The site on large ribosomal subunit protein bL9, from the Parcubacteria group, posed a mixed chemical problem. Exposed nonpolar side chains lay beside a cluster of lysines and an arginine, so a binder had to cover a greasy surface while accommodating positive charges that are costly to remove from water. The binder was an antibody Fv. All structures and binding effects described here were computed, and none was measured.

Target sequence: MKVILLKDIKGVGKRFEEKEISDGYANNFLIPKKLVMSLSDASIASVKNLKEQEKRVQEKRGEMMSQSISKLKDVKLTTFMKANENGSLFSSLNKKKISELLKKEGIEIDPEHIKLEEPIKETGSFKIPVSIGEEKETYFTLEINPLLD

Starting Fv: VH: EVQLQESGPSLVKPSQTLSLTCSVTGDSFANGIWSWIRKFPGNKLEYMGYIDPDGETYYHPSLKSRISITRDTSKNQHYLQLSSVTTEDTATYYCANGLGDYWGEGTLVTVSA VL: DIVLTQSPATLSVTPGDSVSLSCRASQSDLIKSHWYQQKSHESPRLLIKYLSILASGIPSRFSGSGSGTDFTLSINSVETEDFGMYFCQQDYDDIRTFGGGTKLEIK

Computed backbone of the complex, before any changes:
């Protein structure tokens, strides 16, 4: 039978995709678990407007991300992290943690747009590259100071 | 046609465990989602939780420390246990199938000293 | 935790009026939004499933729609049998939550 997925299902497909599924699997598992809807004119119509809304939200999110990246020019952030006497961090700083630091400062940048090849393992001053796809690359300065006992 | 009927005590004392049974009858067994919902005085509904076809349970966060939903597929029964009840648990309790395609008639449970 | 806020709490109308009942979710998976009716001394009844799909046996004067975090039950030309309580419900991250209810009553 034909169905519309209500979420991403491993081995089956993505949210809002139309798929052909065996009647038994659909009727005895997927539909009862509210993972899919039966395909009908009503279910297609119900999903159509939501697909459009989700597309517009994603487009707006992309515009806000581009604006956030353009704001990074000349930004300097300072953070304190535990380090040994040689300046080696006990815990490395990765893209995810850098994204969290930016968020605390009101700058929304997803980790995937932070072009850090390896996690930062030392205190110091670092220029962190940021870009979206082929858009103009920018950077900000991150100062990591030792947090002493 | 699928029919659901709640059964259990109508009166429970504070601090006790409320135990209810949902019995399913009819020509077909629903292997779907089985839910417990309650209606408080004042016409408020609470979706307490449900058990899915795999036997996995999902509970409202406010109840997760006190609630257990189980089933016995050989008896076509689903069970609610709510521990440490107070007078605030006084409500009409319903079992339901799927999105509410079928409902029991409801059973009033009063929690009183 | 998701919170569903229904408005209005009470709606007084004359048969033949058209009405809209509102539900706002604090977080939203709008396709998994449903509407229920409960009349006095009866079990709840599913009206609308998956935002806008009429449940089996429900008259076409009932409809559902939504956008963003808000979804609406509309009744075109209220009939005397429509008076009672109306509840929105949404499934978000496998947690199912009811709204506070709207009482539809005769004016």
């Amino acid at each position: 039978m034909k169905v519309i997925l209500l979420k991403d299902i491993k081995g089956v497909g993505k949210r809002f995709e139309e798929k052909e599924i065996s009647d038994g699997y659909a009727n005895n598992f997927l539909i009862p678990k509210k993972l899919v809807m039966s395909l009908s004119d009503a279910s297609i119509a119900s999903v159509k407007n939501l697909k459009e809304q989700e597309k517009r939200v994603q487009e707006k999110r992309g515009e806000m991300m581009s604006q956030s990246i353009s704001k990074l020019k000349d930004v300097k952030l300072t953070t304190f992290m535990k380090a040994n006497e040689n300046g080696s961090l006990f815990s490395s700083l990765n893209k995810k943690k850098i994204s969290e630091l930016l968020k605390k400062e009101g700058i929304e940048i997803d980790p995937e747009h932070i072009k850090l090849e390896e996690p930062i393992k030392e205190t110091g001053s670092f220029k962190i590259p940021v870009s979206i796809g082929e858009e103009k690359e920018t950077y900000f300065t991150l100062e990591i100071n030792p947090l002493l006992d | 046609e699928v029919q659901l009927q709640e059964s259990g005590p109508s009166l429970v004392k504070p601090s006790q465990t409320l135990s209810l049974t949902c019995s399913v009858t009819g020509d077909s067994f629903a292997n779907g989602i089985w839910s417990w919902i309650r209606k408080f005085p004042g016409n408020k509904l609470e979706y307490m939780g449900y058990i899915d076809p795999d036997g996995e349970t999902y509970y409202h966060p406010s109840l997760k420390s006190r609630i257990s939903i189980t089933r016995d597929t050989s008896k076509n029964q689903h069970y609610l246990q709510l521990s440490s009840v107070t007078t605030e648990d006084t409500a009409t309790y319903y079992c339901a199938n799927g999105l509410g395609d079928y409902w029991g008639e409801g059973t009033l449970v009063t929690v009183s000293a | 935790d998701i919170v569903l806020t229904q408005s209005p709490a009470t709606l007084s109308v004359t048969p033949g009026d058209s009405v809209s009942l509102s539900c706002r979710a604090s977080q939203s998976d709008l396709i998994k939004s449903h509407w229920y009716q409960q009349k006095s001394h009866e079990s709840p009844r599913l009206l609308i499933k998956y935002l806008s799909i009429l449940a089996s046996g429900i008259p076409s004067r009932f409809s559902g729609s939504g956008s963003g975090t808000d979804f609406t039950l509309s009744i075109n030309s209220v009939e005397t049998e429509d008076f009672g309580m109306y509840f929105c419900q949404q499934d978000y991250d496998d947690i199912r939550t009811f709204g506070g209810g709207t009482k539809l009553e005769i004016k």

Residues are numbered sequentially along each chain, not by an antibody scheme. Binder residues carry the label VH or VL, and unlabelled residues belong to the target.

In the starting model, the first two VL loops covered Leu6, Phe16, Met37 and the helix bearing Ser46 and Leu50, while VL Asp29 paired with Arg15. VH met the stretch from Pro32 to Lys34. Each round made a substitution in the template, meaning the best design up to that point.

Round 1 tried VH G98R in CDR-H3, which was predicted to be harmful. The glycine had only grazed Lys34, and the arginine variant could not be placed on the target with confidence. A long cationic side chain probably suited this lysine-bearing stretch poorly, though lost backbone freedom could also have mattered. The starting design remained the template.

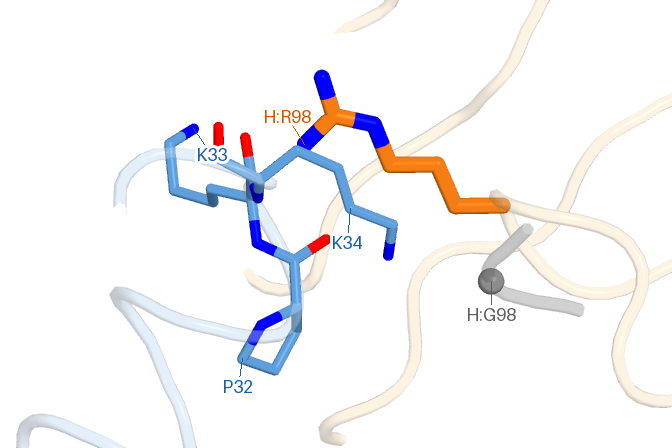
VH G98R laid onto the earlier pose near Pro32, Lys33 and Lys34, with the old side chain in gray, the new one in orange and target residues in blue. Each close-up shows one of several predicted models, with close polar atoms joined by dashes; the description keeps to bonds found in a majority of the models.

In round 2, VL K32F in CDR-L1 was predicted to be helpful. The lysine had rested against Leu6, whereas the phenylalanine lay against both Leu6 and Lys7. Elsewhere, VL Asp94 gained a salt bridge to Lys7, and VL Ile53 took over the contact with Met37 from VL Ile31. An aromatic ring can cover both a leucine and the hydrocarbon stem of a lysine without adding positive charge, which plausibly explained the gain. This variant became the template.

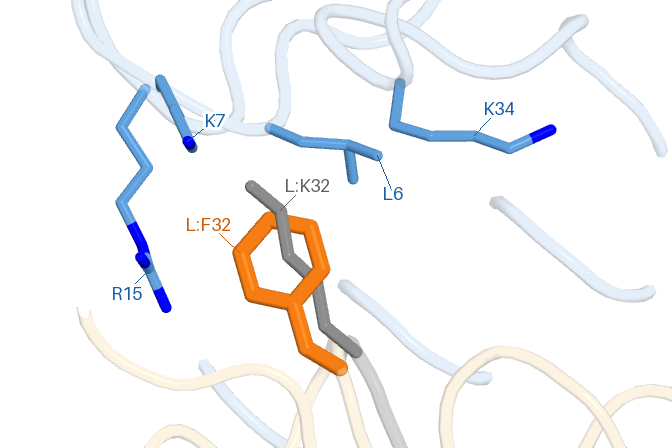
VL K32F with Leu6, Lys7, Arg15 and Lys34.

Round 3 brought VH N31Q in CDR-H1, a substitution predicted to be harmless but of no real benefit. The asparagine had brushed Asn28 and Pro32, and the glutamine, longer by a methylene, settled against Asn28. Meanwhile VH Ile33 lost contact with Lys34, as did VL Ile31 with Phe16. The gain and losses may have cancelled, and the substitution was not kept.

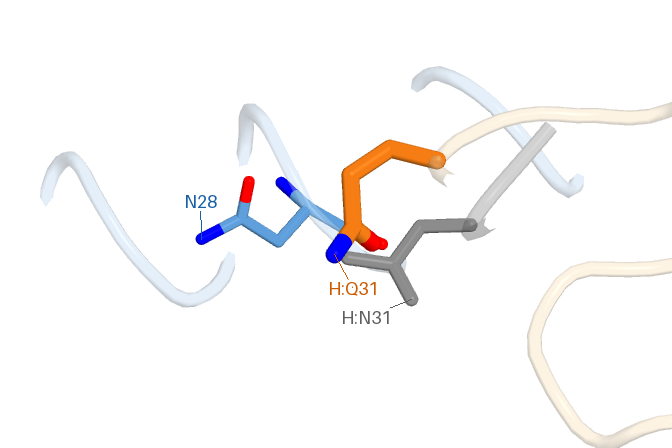
VH N31Q beside Asn28.

VL L51V in CDR-L2, tested in round 4, was predicted to be very harmful. The leucine had leaned on Leu50 in the target helix, and with valine no dependable binding arrangement emerged. Valine is also nonpolar, but it is shorter and branches next to the backbone, so the position appeared to need leucine's reach and shape. The leucine stayed.

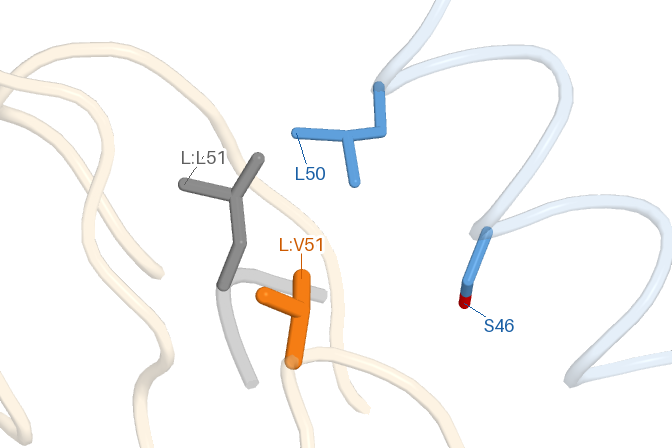
VL L51V with Ser46 and Leu50.

Round 5 made VL D29N in CDR-L1, and its predicted effect was harmful. The aspartate had formed a salt bridge with Arg15, while the variant's placement was uncertain. Because asparagine keeps nearly the same size but drops the negative charge, the result pointed to charge pairing as the useful feature. The template was unchanged.

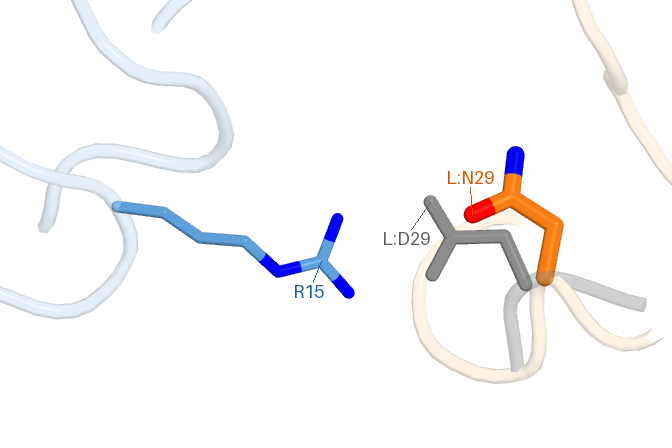
VL D29N laid onto the earlier pose beside Arg15.

For round 6, VL S52E in CDR-L2 was predicted to be strongly harmful. The serine had made a hydrogen bond to Ser46, and the glutamate variant yielded no convincing complex. A bond between such short side chains implies a close approach of loop and helix, which probably left little room for a longer, charged group. Serine was retained.

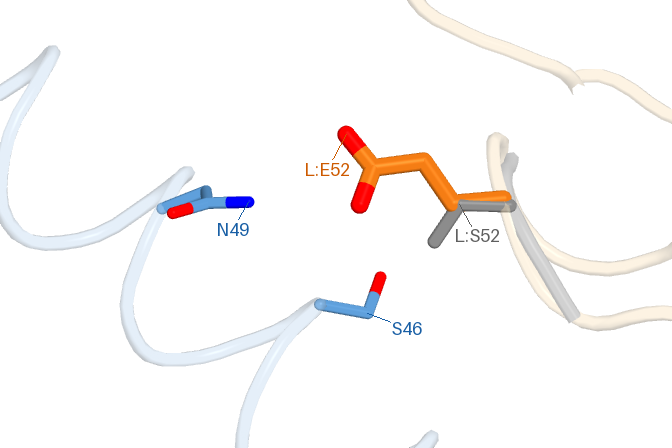
VL S52E superimposed on the earlier pose with Ser46 and Asn49.

Round 7 introduced VL I31P in CDR-L1, which was predicted to be very harmful. The isoleucine had nestled among Leu6, Phe16 and Leu50, bridging nonpolar residues from separate parts of the target chain. No reliable model was obtained with proline, which likely gave up much of that coverage and may also have bent the loop. It was discarded.

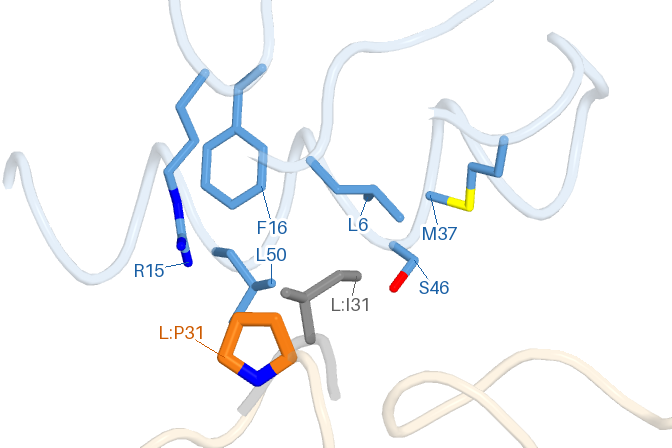
VL I31P laid onto the earlier pose among Leu6, Arg15, Phe16, Met37, Ser46 and Leu50.

In round 8, the prediction for VH L99M in CDR-H3 was that it would be helpful. Leucine had touched Lys34 alone, while methionine reached the target's Ile31 as well. Its flexible, unbranched chain may have followed this surface more easily. The gain came despite some apparent costs: VH Ile33 lost contact with Lys34, VH Pro53 drew away from Lys33, and VL Asp29 came near the similarly charged Glu54. The methionine joined VL Phe32 in the template.

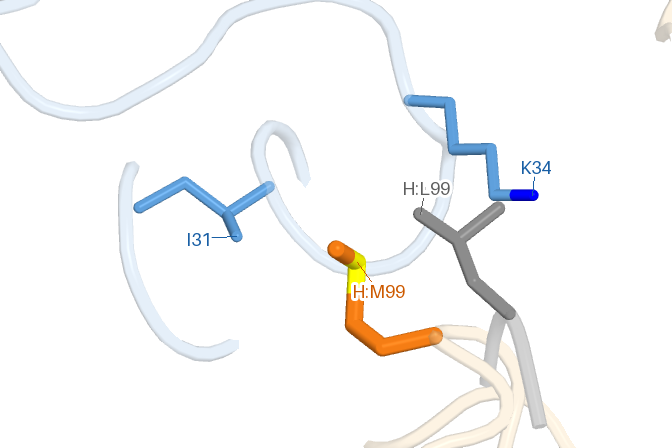
VH L99M with the target's Ile31 and Lys34.

Round 9 tested VL S52H, predicted to be severely harmful. The serine hydroxyl that had bonded to Ser46 gave way to an imidazole ring, and the Fv no longer had a well-defined position on the target. Histidine and glutamate differ in charge and both can form hydrogen bonds, so their greater bulk was the simplest shared explanation. The template kept its serine.

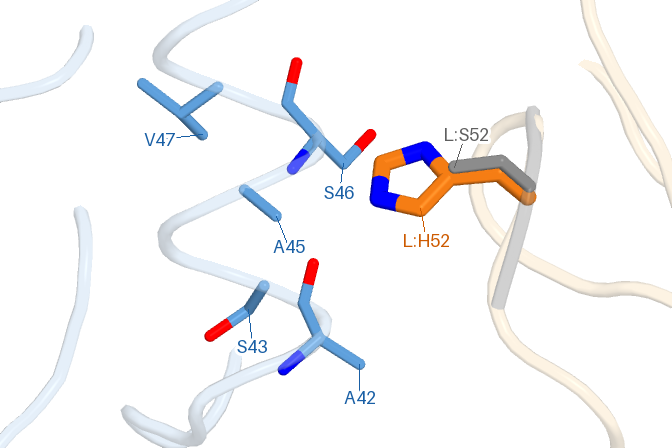
VL S52H laid onto the earlier pose with Ala42, Ser43, Ala45, Ser46 and Val47.

VL F32K restored the original residue in round 10 and was predicted to be harmful. The lysine still lay against Leu6 and made a hydrogen bond to the backbone of Lys34, but the ring's contact with Lys7 was gone. VH Pro53 regained Lys33, VL Gly68 formed a backbone hydrogen bond to Gln53, and VL Asp29 was no longer close to Glu54. These seemingly favorable changes did not compensate, perhaps because surface hydrogen bonds largely replace ones already made with water. Phenylalanine stayed, now preferred with either leucine or methionine at VH position 99.

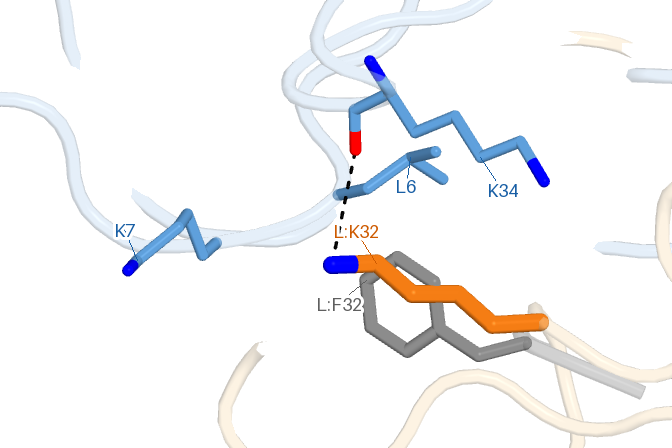
VL F32K with Leu6, Lys7 and Lys34.

Round 11 tried VL F32E, and the substitution was predicted to be highly harmful. The ring had covered Leu6 and Lys7, whereas the glutamate variant gave no trustworthy pose. An acid might seem a natural partner for the nearby lysines, but a carboxylate against Leu6 would probably shed water with little in return. With both charges faring worse than phenylalanine, the position appeared to favor nonpolar surface, and the template was left alone.

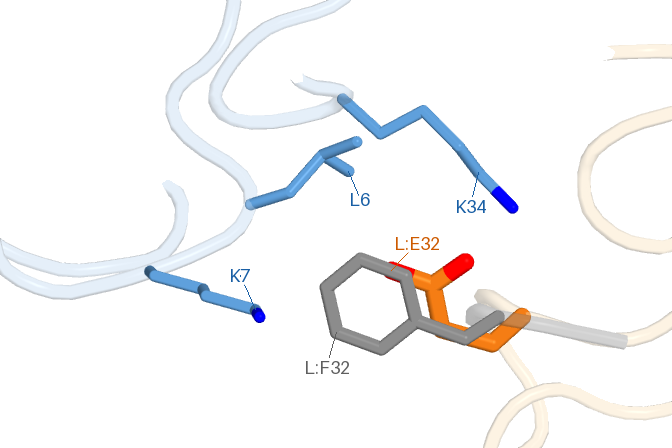
VL F32E with Leu6, Lys7 and Lys34.

In round 12, VL R96Y in CDR-L3 was predicted to be very harmful. The arginine had lain against Lys34 despite their shared positive charge. Tyrosine removed that apparent repulsion, yet the complex could not be modelled with confidence. The contacts did not explain this well, although the arginine may have supported neighboring loops or acidic residues within the Fv. It remained in place.

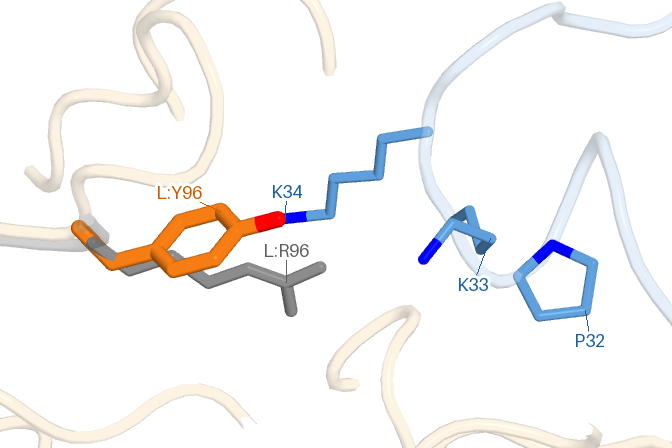
VL R96Y superimposed on the earlier pose near Pro32, Lys33 and Lys34.

Round 13 made VH I33A in CDR-H1, which was predicted to be very helpful. The isoleucine had pressed on Pro32 and Lys33, while the alanine only skimmed Pro32. The gains appeared in neighboring CDR-H2, where VH Pro53 now lay against Pro32 and Lys33, and VH Asp54 reached Phe29. The branched side chain had perhaps acted as a spacer, so that trimming it let the adjacent loop close onto the target. The alanine was carried into the template.

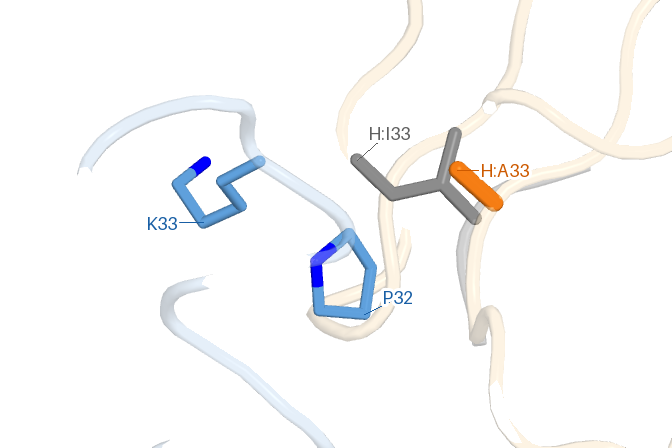
VH I33A with Pro32 and Lys33.

VH D52R in CDR-H2 followed in round 14 and was predicted to be strongly harmful. The aspartate had shared Lys33 with VH Asp54, each forming a salt bridge to it. With arginine, no credible bound arrangement was found. Reversing the charge presumably turned attraction into repulsion while also crowding the site, and the aspartate was kept.

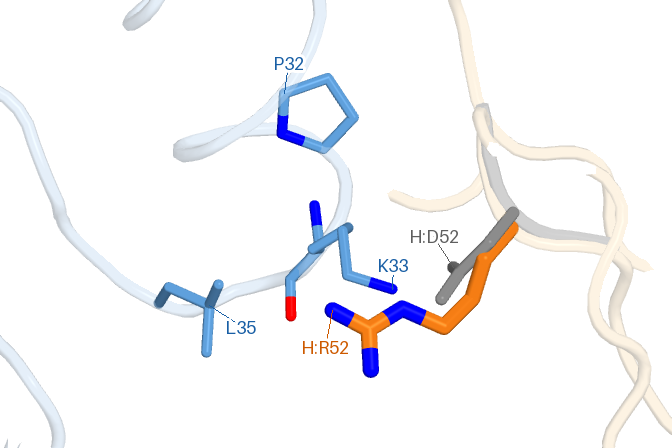
VH D52R laid onto the earlier pose with Pro32, Lys33 and Leu35.

Round 15 tested VH G32V in CDR-H1, predicted to be very harmful. Neither glycine nor valine made a consistent contact with the target, but VH Pro53 lost Lys33 and VH Asp54 lost Phe29, undoing part of what had accompanied VH I33A. The effect was therefore probably indirect. Glycine permits backbone angles and tight spacing that valine does not, and it may have helped the VH loops sit correctly. The substitution was dropped.

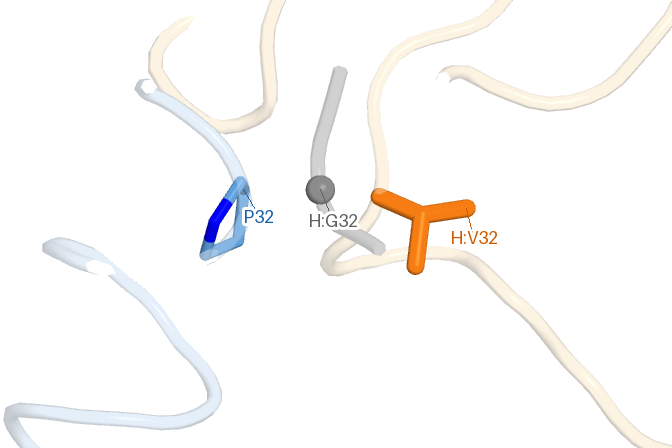
VH G32V near Pro32.

The best design overall was the template from round 13, which carried VH I33A/L99M and VL K32F. It was predicted to bind far better than the starting Fv, with moderate confidence in the modelled interface. In that model VL Asp91 formed a salt bridge with Lys34, possibly offsetting the nearby charge of VL Arg96. Some earlier gains did not persist, namely the VL Asp94 bridge to Lys7 and the VH Met99 contact with the target's Ile31.

Final Fv: VH: EVQLQESGPSLVKPSQTLSLTCSVTGDSFANGAWSWIRKFPGNKLEYMGYIDPDGETYYHPSLKSRISITRDTSKNQHYLQLSSVTTEDTATYYCANGMGDYWGEGTLVTVSA VL: DIVLTQSPATLSVTPGDSVSLSCRASQSDLIFSHWYQQKSHESPRLLIKYLSILASGIPSRFSGSGSGTDFTLSINSVETEDFGMYFCQQDYDDIRTFGGGTKLEIK

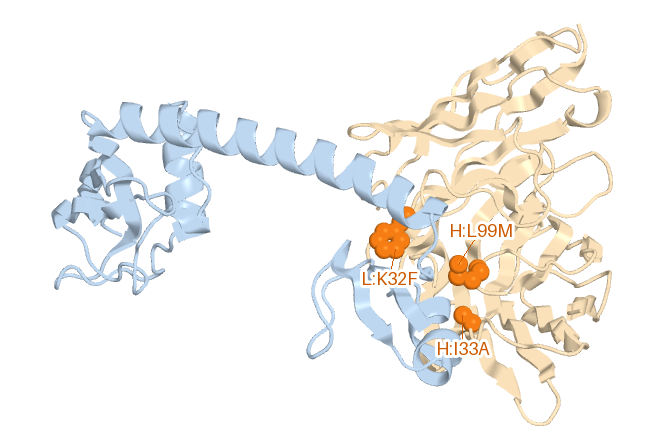
The whole final complex, with the target in pale blue, the binder in pale orange and the side chains that differ from the start as orange spheres.

Taken together, the predictions favored well-fitted nonpolar side chains over Leu6, Phe16 and Leu50: isoleucine at VL 31, phenylalanine at VL 32 and leucine at VL 51, with a small serine at VL 52 facing Ser46. They favored acids where a direct partner was available, as with VL Asp29 at Arg15 and VH Asp52 at Lys33, alongside the untested VH Asp54. Around Pro32 to Lys34, they preferred small residues at VH 32 and 33, a flexible methionine at VH 99, and arginine over tyrosine at VL 96. They disfavored arginine at VH 52 or 98, either charge at VL 32, bulk at VL 52, and shorter or more rigid replacements for the side chains covering the nonpolar patch.